The target is an archaeal Toprim domain-containing protein.

Target sequence: MVMKFNPNLKQDLEKFKSYSIIVEGKKDVAVLKNYGFEKVYAIHATGVPIRERVEQIALEIDKKDKVCILTDLDKKGKKLYLLVKPMFQELGFHLDSSLRGILIKSQISHIEGLSNFLDKVENIG

Starting minibinder: MTPVQEADRNRRRRAAMVRAIRARLAKARREGDMPPPQVRIFERALERHQREHREYTALWRLLKRSGAGQ

Folding the sequences together gives this model.
Amino acid sequence: MVMKFNPNLKQDLEKFKSYSIIVEGKKDVAVLKNYGFEKVYAIHATGVPIRERVEQIALEIDKKDKVCILTDLDKKGKKLYLLVKPMFQELGFHLDSSLRGILIKSQISHIEGLSNFLDKVENIG
Amino acid sequence: MTPVQEADRNRRRRAAMVRAIRARLAKARREGDMPPPQVRIFERALERHQREHREYTALWRLLKRSGAGQ
Repeated sequence: MVMKFNPNLKQDLEKFKSYSIIVEGKKDVAVLKNYGFEKVYAIHATGVPIRERVEQIALEIDKKDKVCILTDLDKKGKKLYLLVKPMFQELGFHLDSSLRGILIKSQISHIEGLSNFLDKVENIG
Repeated sequence: MTPVQEADRNRRRRAAMVRAIRARLAKARREGDMPPPQVRIFERALERHQREHREYTALWRLLKRSGAGQ
């Protein structure tokens, strides 16, 4: 499958660096921080039930931030997204899905795939 | 982790959540940065954590008494 080339992906991502980004785990946090995202929170935390972790994150999020959930787009990640999304909504947050949509359009189904895509765009030039 | 250690950990985590939610609500009152419907949501969350803290505290005390030296 040929990945659709998006020469503006890096520029498109700059808009979202002011967002609070919710991801599955520590590896995803590391990937996004490598590309300059600073407000990244992992939903999985050892020994913490997901509901409590969502509440912990909700207390840390700057209320002026828009919030985006970026779990992987496979079956497990979509299930986690559906579980976590209403929890944040019940806590009064408005979620923005535009970054998730950009990754879907770029055929990036896992966060670690974002680094591969960005490295490929850089090398192509 | 033993049952008494688990109850103690849960008791302490609920207490920490109570403190965090109270601090966030106090900040919201000072700065006005939280819409009233969201304030009510966090107030309900505070009440739930306070109740769970009492429940885990009672469980922790029970397990300590029934542990017969453990």

All structures and outcomes described here are computed from models of the binding interface, and none is measured.

The first candidate, R48L, gives a predicted loss against the starting design. On the binder's second helix, R48 forms a salt bridge with target E55, although it also lies near the like charge of target R51. The leucine variant cannot be placed reliably on the target, so its contacts are unknown, but the salt bridge probably outweighs the repulsion.

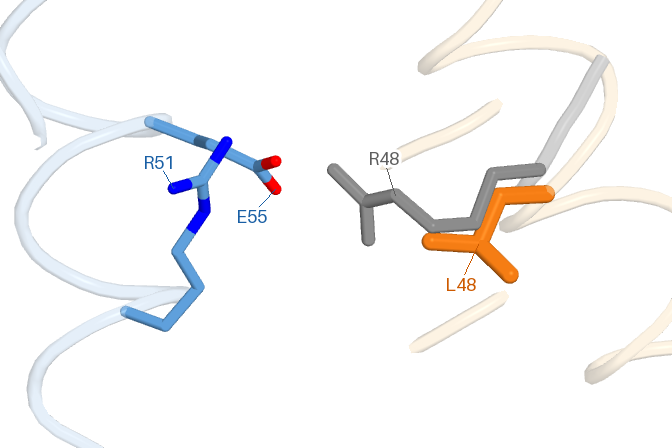
R48L beside target R51 and E55, with the old side chain in gray, the new one in orange and target residues in blue. Throughout, dashed lines are the polar contacts of just the one model drawn; only those that persist from model to model count as bonds in the text.

R13K, on the first helix, also brings a predicted loss. The arginine lies against target E52, pairs with its charge and donates a hydrogen bond to the backbone of target G47. No dependable binding mode emerges with lysine. Since the charge is retained, the broad guanidinium group and its several hydrogen-bond donors may be what this site needs.

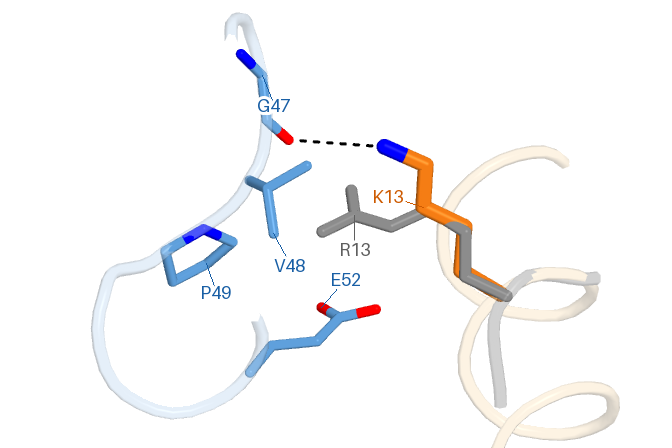
R13K with target G47, V48, P49 and E52.

With R14H comes a large predicted gain, and this candidate becomes the working design. The first-helix arginine had a salt bridge to target E52, which histidine only grazes. Elsewhere, binder M17 now reaches target Q56, and binder Q38 and F42 settle against target L91. Binder R24 leaves target K63, and Q38 gives up its hydrogen bond to the L91 backbone. The benefit may lie in this adjusted packing, with binder R13 already supplying a partner for the charge of E52.

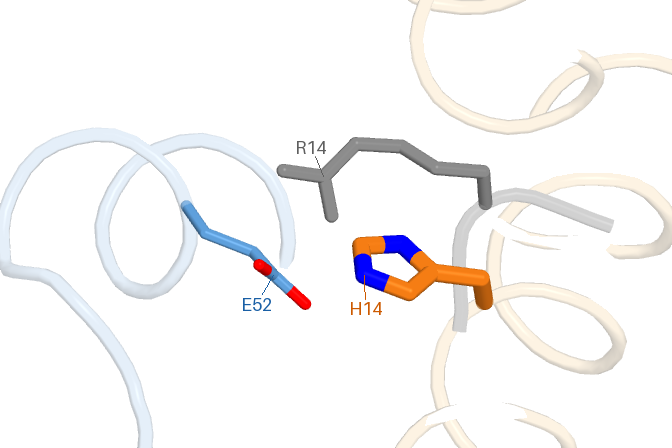
R14H next to target E52.

Combining R24M+A45M produces a predicted loss. On the first helix, M24 keeps the arginine's contact with target L59 and adds target K63. On the second, M45 rests against target E55 and L91, where alanine hardly reached E55. However, binder R13 no longer lies against target E52, and binder Q38 trades its packing with target L91 and G92 for a hydrogen bond to the L91 backbone. The new contacts seem to come at the expense of existing ones, though neither substitution can be blamed separately.

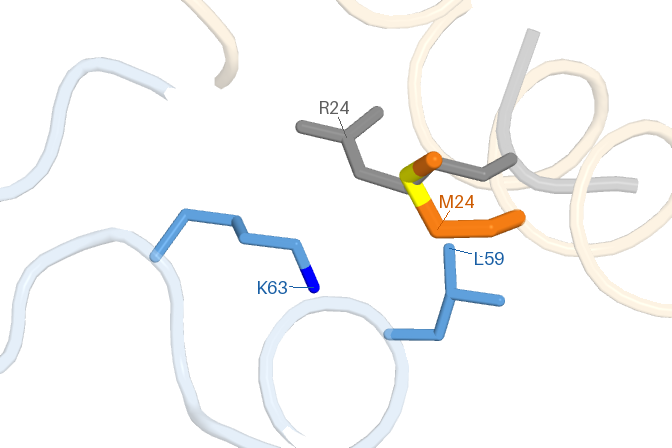
R24M with target L59 and K63.

I41T leaves the prediction essentially unchanged and is not kept. On the second helix, threonine touches target E90 and L91 just as isoleucine does, which suggests that a large hydrophobic side chain is not required here.

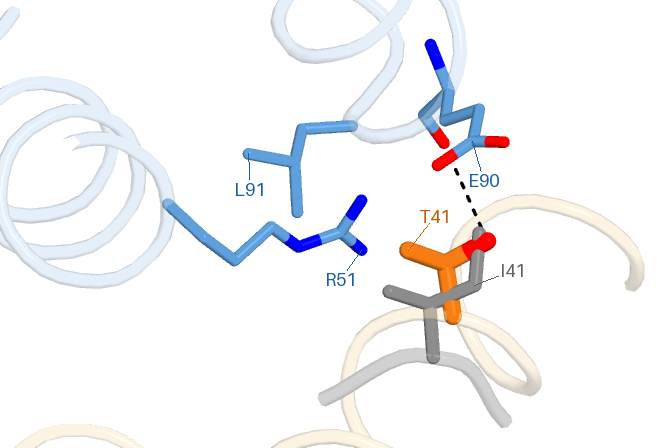
I41T with target R51, E90 and L91.

The prediction for I41V is likewise level with the working design, so isoleucine stays. Valine is a carbon shorter but still meets target E90 and L91. All three side chains branch at the beta carbon, and that compact shape may be enough to maintain the contact.

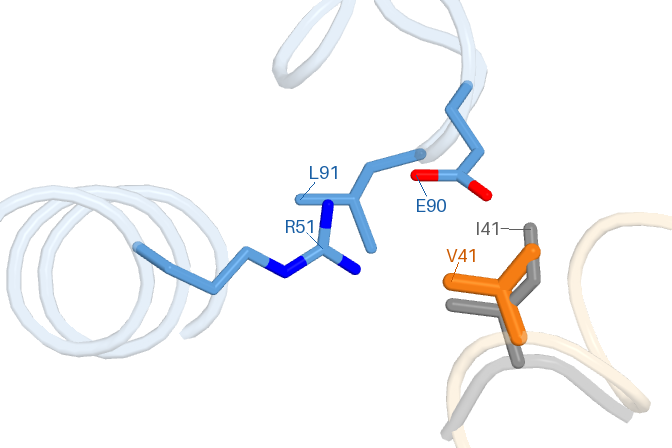
I41V with target R51, E90 and L91.

M34L+Q38A earns a predicted gain, and both substitutions enter the working design. In the loop between the binder's helices, L34 sits against target K63, which methionine scarcely reached. Early in the second helix, A38 keeps the glutamine's contact with target L91 but lets go of target G92. Leucine plausibly suits the hydrocarbon stem of the lysine, while alanine favors a helix and places no polar group against L91. Their separate contributions are unknown.

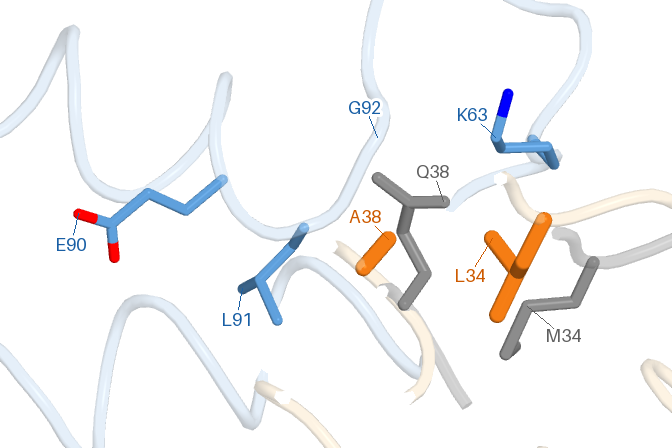
M34L+Q38A with target K63, E90, L91 and G92.

P37N makes no appreciable difference to the prediction and is set aside. Near the start of the second helix, proline and asparagine alike only brush target E90. Binder P35 picks up a contact with target G92 while binder R13 loses its packing against target E52, and these shifts may offset each other.

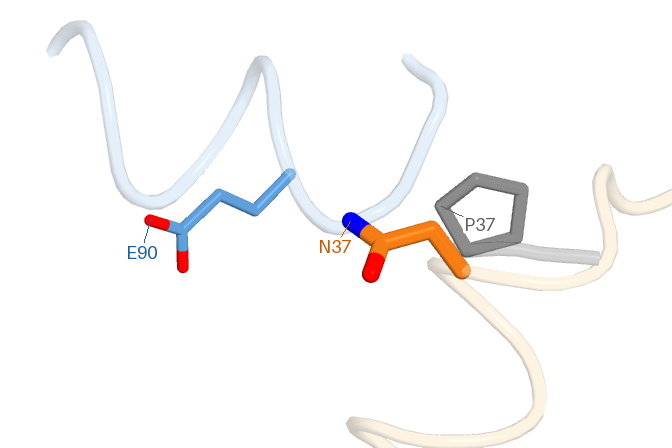
P37N near target E90.

A predicted loss follows from A20R+A45L. The alanines, one on each helix, have only marginal contact with target L59 and E55, respectively, whereas R20 lies against target Q56 and L45 against E55. Meanwhile, binder M17 exchanges target L59 for E52, binder A38 parts from target L91, and binder I41 from target E90. As in the earlier pair that enlarged position 45, extra bulk may disturb the surrounding fit.

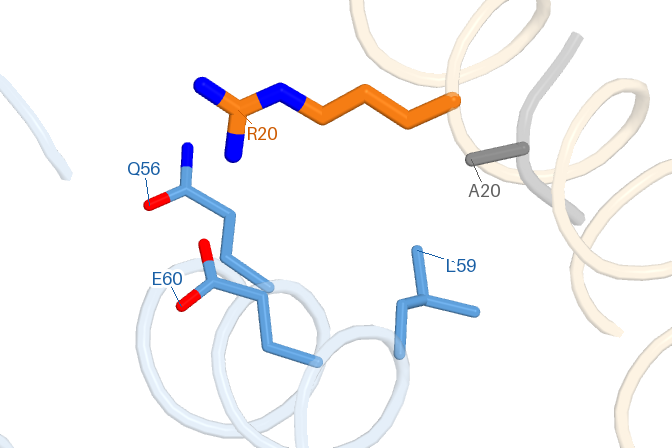
A20R with target Q56, L59 and E60.

R9Y registers as a predicted loss. Neither arginine nor tyrosine holds a lasting contact with the target from this first-helix position, so the contacts do not explain the result.

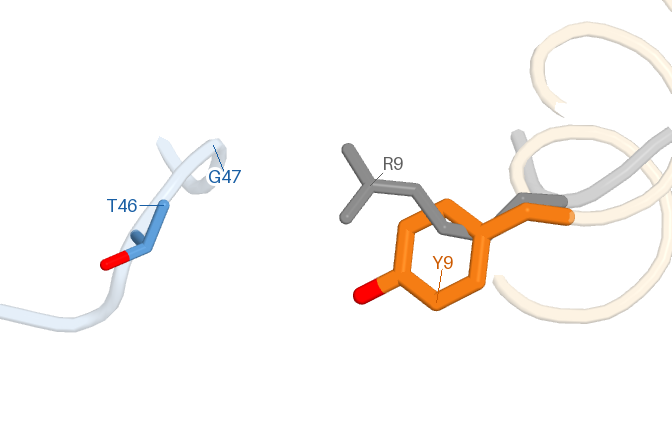
R9Y with target T46 and G47.

I41T, now made in the design carrying M34L+Q38A, yields a predicted gain and is carried forward. Threonine preserves the isoleucine's contacts with target E90 and L91 and adds a hydrogen bond to the E90 backbone. Binder R48 also comes to lie along target R51. The hydrogen bond was absent when the same substitution was neutral, so the nearby changes may have let the hydroxyl reach its partner. The value of a substitution can depend on its neighbors.

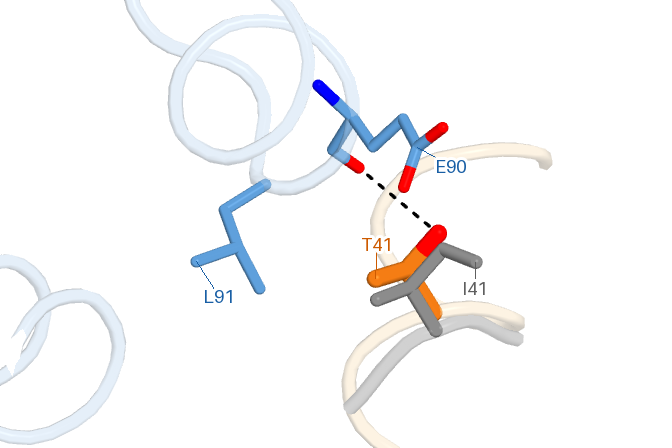
I41T with target E90 and L91.

For F42Y+R48Y, both on the second helix, the predicted loss is large. Y42 retains the phenylalanine's contacts with target L59 and L91. Y48 finds no stable partner, giving up the salt bridge to target E55 and the contact with target R51. Binder I21 also separates from L59, although binder R9 gains a hydrogen bond to the backbone of target T46. The missing salt bridge is a likely contributor, but a cost from the new hydroxyl at position 42 cannot be excluded.

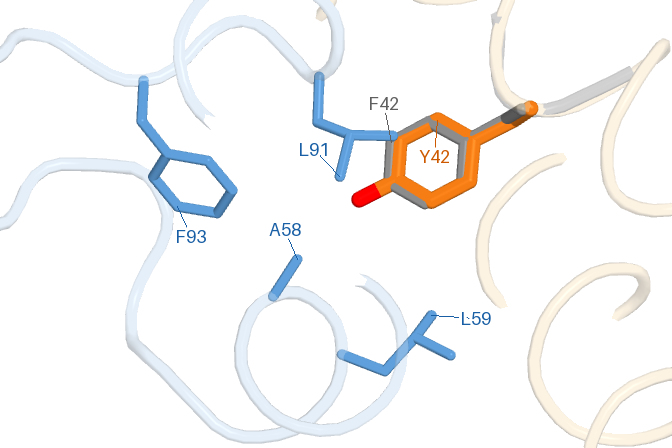
F42Y with target A58, L59, L91 and F93.

M17N+R48Y also incurs a large predicted loss. From the first helix, methionine stretches across target E55, Q56 and L59, whereas the shorter, polar asparagine offers only a hydrogen bond to target E52. Y48 again lacks the arginine's interactions, and binder I21 again loses L59. The pair appears to weaken the hold of both helices at once.

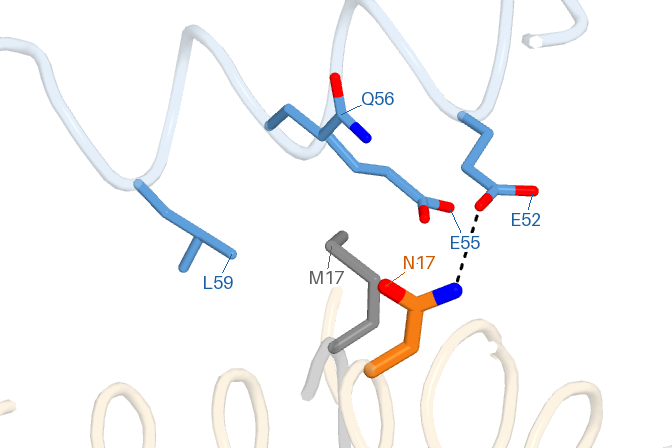
M17N with target E52, E55, Q56 and L59.

The outcome of A38Y is a predicted loss. Tyrosine extends the alanine's contact with target L91 to the flanking E90 and G92, and binder R9 bonds to the backbone of target T46. Yet binder I21 comes away from target L59, suggesting that the ring is accommodated by shifting the binder at a cost to hydrophobic packing.

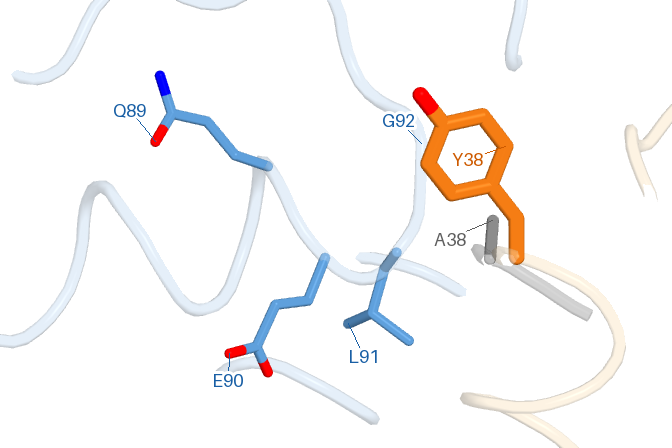
A38Y with target Q89, E90, L91 and G92.

R48P leads to a predicted loss. Proline replaces neither the salt bridge to target E55 nor the contact with target R51, and binder I21 loses touch with target L59. Proline can also distort a helix, but the absence of a positive charge is common to every replacement at this position and is the simpler explanation.

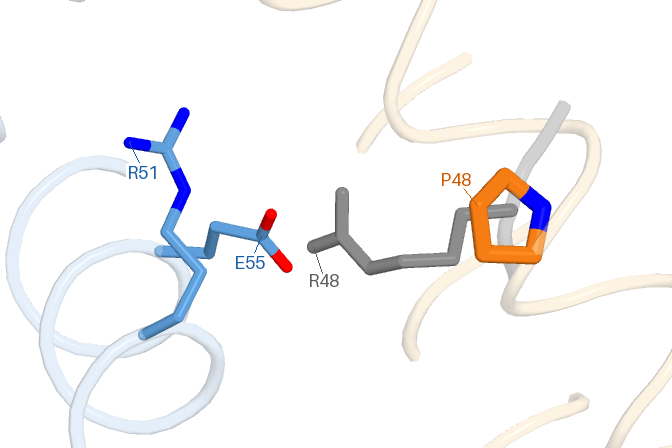
R48P beside target R51 and E55.

A large predicted loss accompanies M17K. Methionine spans target E55, Q56 and L59, while the lysine variant has no trustworthy modelled placement. Acidic target residues lie close by, yet a charged side chain of similar length does not serve. Together with the asparagine candidate, this points to a need for nonpolar surface here.

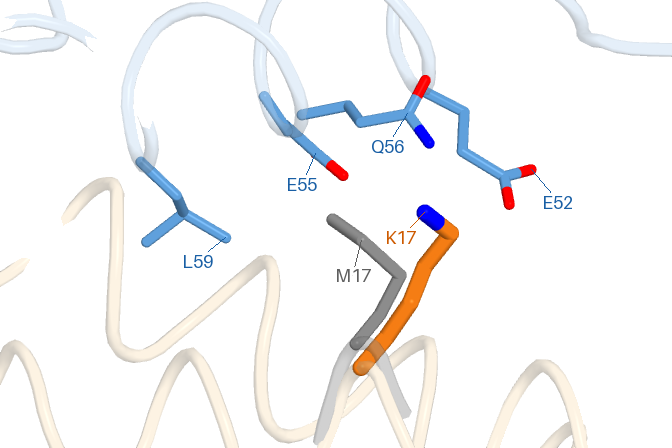
M17K with target E52, E55, Q56 and L59.

H14R+F42T results in a predicted loss. Arginine restores the salt bridge to target E52, which histidine hardly contacts. Threonine only skims target L91, where phenylalanine engaged both L91 and target L59. Either substitution could contribute, since arginine was the less favored residue at position 14 earlier and threonine is probably too small to bridge the leucines.

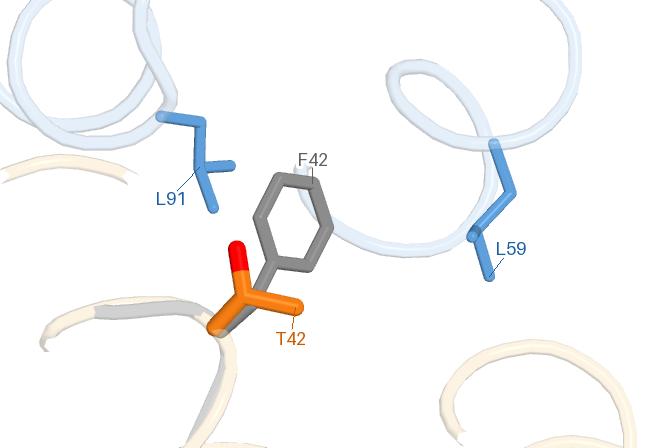
F42T with target L59 and L91.

The best design of the series carries R14H+M34L+Q38A+I41T, with a confidently modelled interface and a large predicted gain over the start.

Final sequence: MTPVQEADRNRRRHAAMVRAIRARLAKARREGDLPPPAVRTFERALERHQREHREYTALWRLLKRSGAGQ

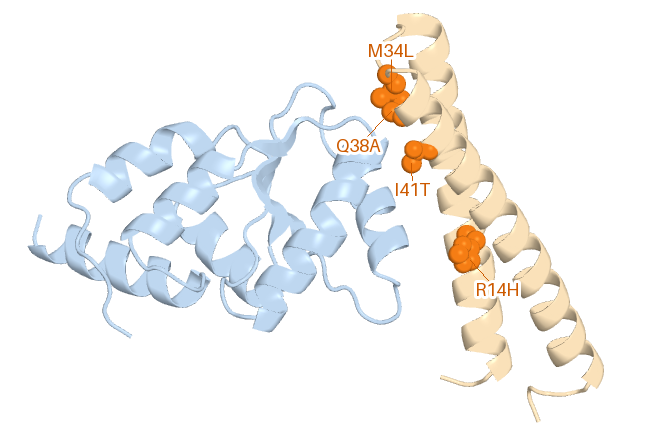
The whole final complex, with the target in pale blue, the binder in pale orange and side chains that differ from the start as orange spheres.

The predictions favor a binder that covers target L59 and L91 with nonpolar side chains. Binder M17, I21 and R24 gather around L59, F42 bridges it to L91, and A38 fits against L91. Position 17 appears to need a long, uncharged side chain, and position 38 does better with alanine than with tyrosine. Phenylalanine at 42 is favored, as is leucine at 34 against target K63, though the evidence for each comes from paired substitutions.

Around this patch, the predictions favor particular polar partners: binder R13 for target E52, binder R48 for target E55, and binder T41 for the backbone of target E90 when L34 and A38 are present. Binder H49 also hydrogen-bonds to E55, but is never varied. At position 14, histidine is preferred to arginine despite the salt bridge it forgoes.

The changes to avoid, on these predictions, are replacing binder R13 or R48, putting a charged or short polar residue at 17, and introducing tyrosine at 9. Added bulk at 38, or at 45 in the pairs examined, is also disfavored: larger side chains there reach more of the target, but contacts elsewhere in the interface are lost.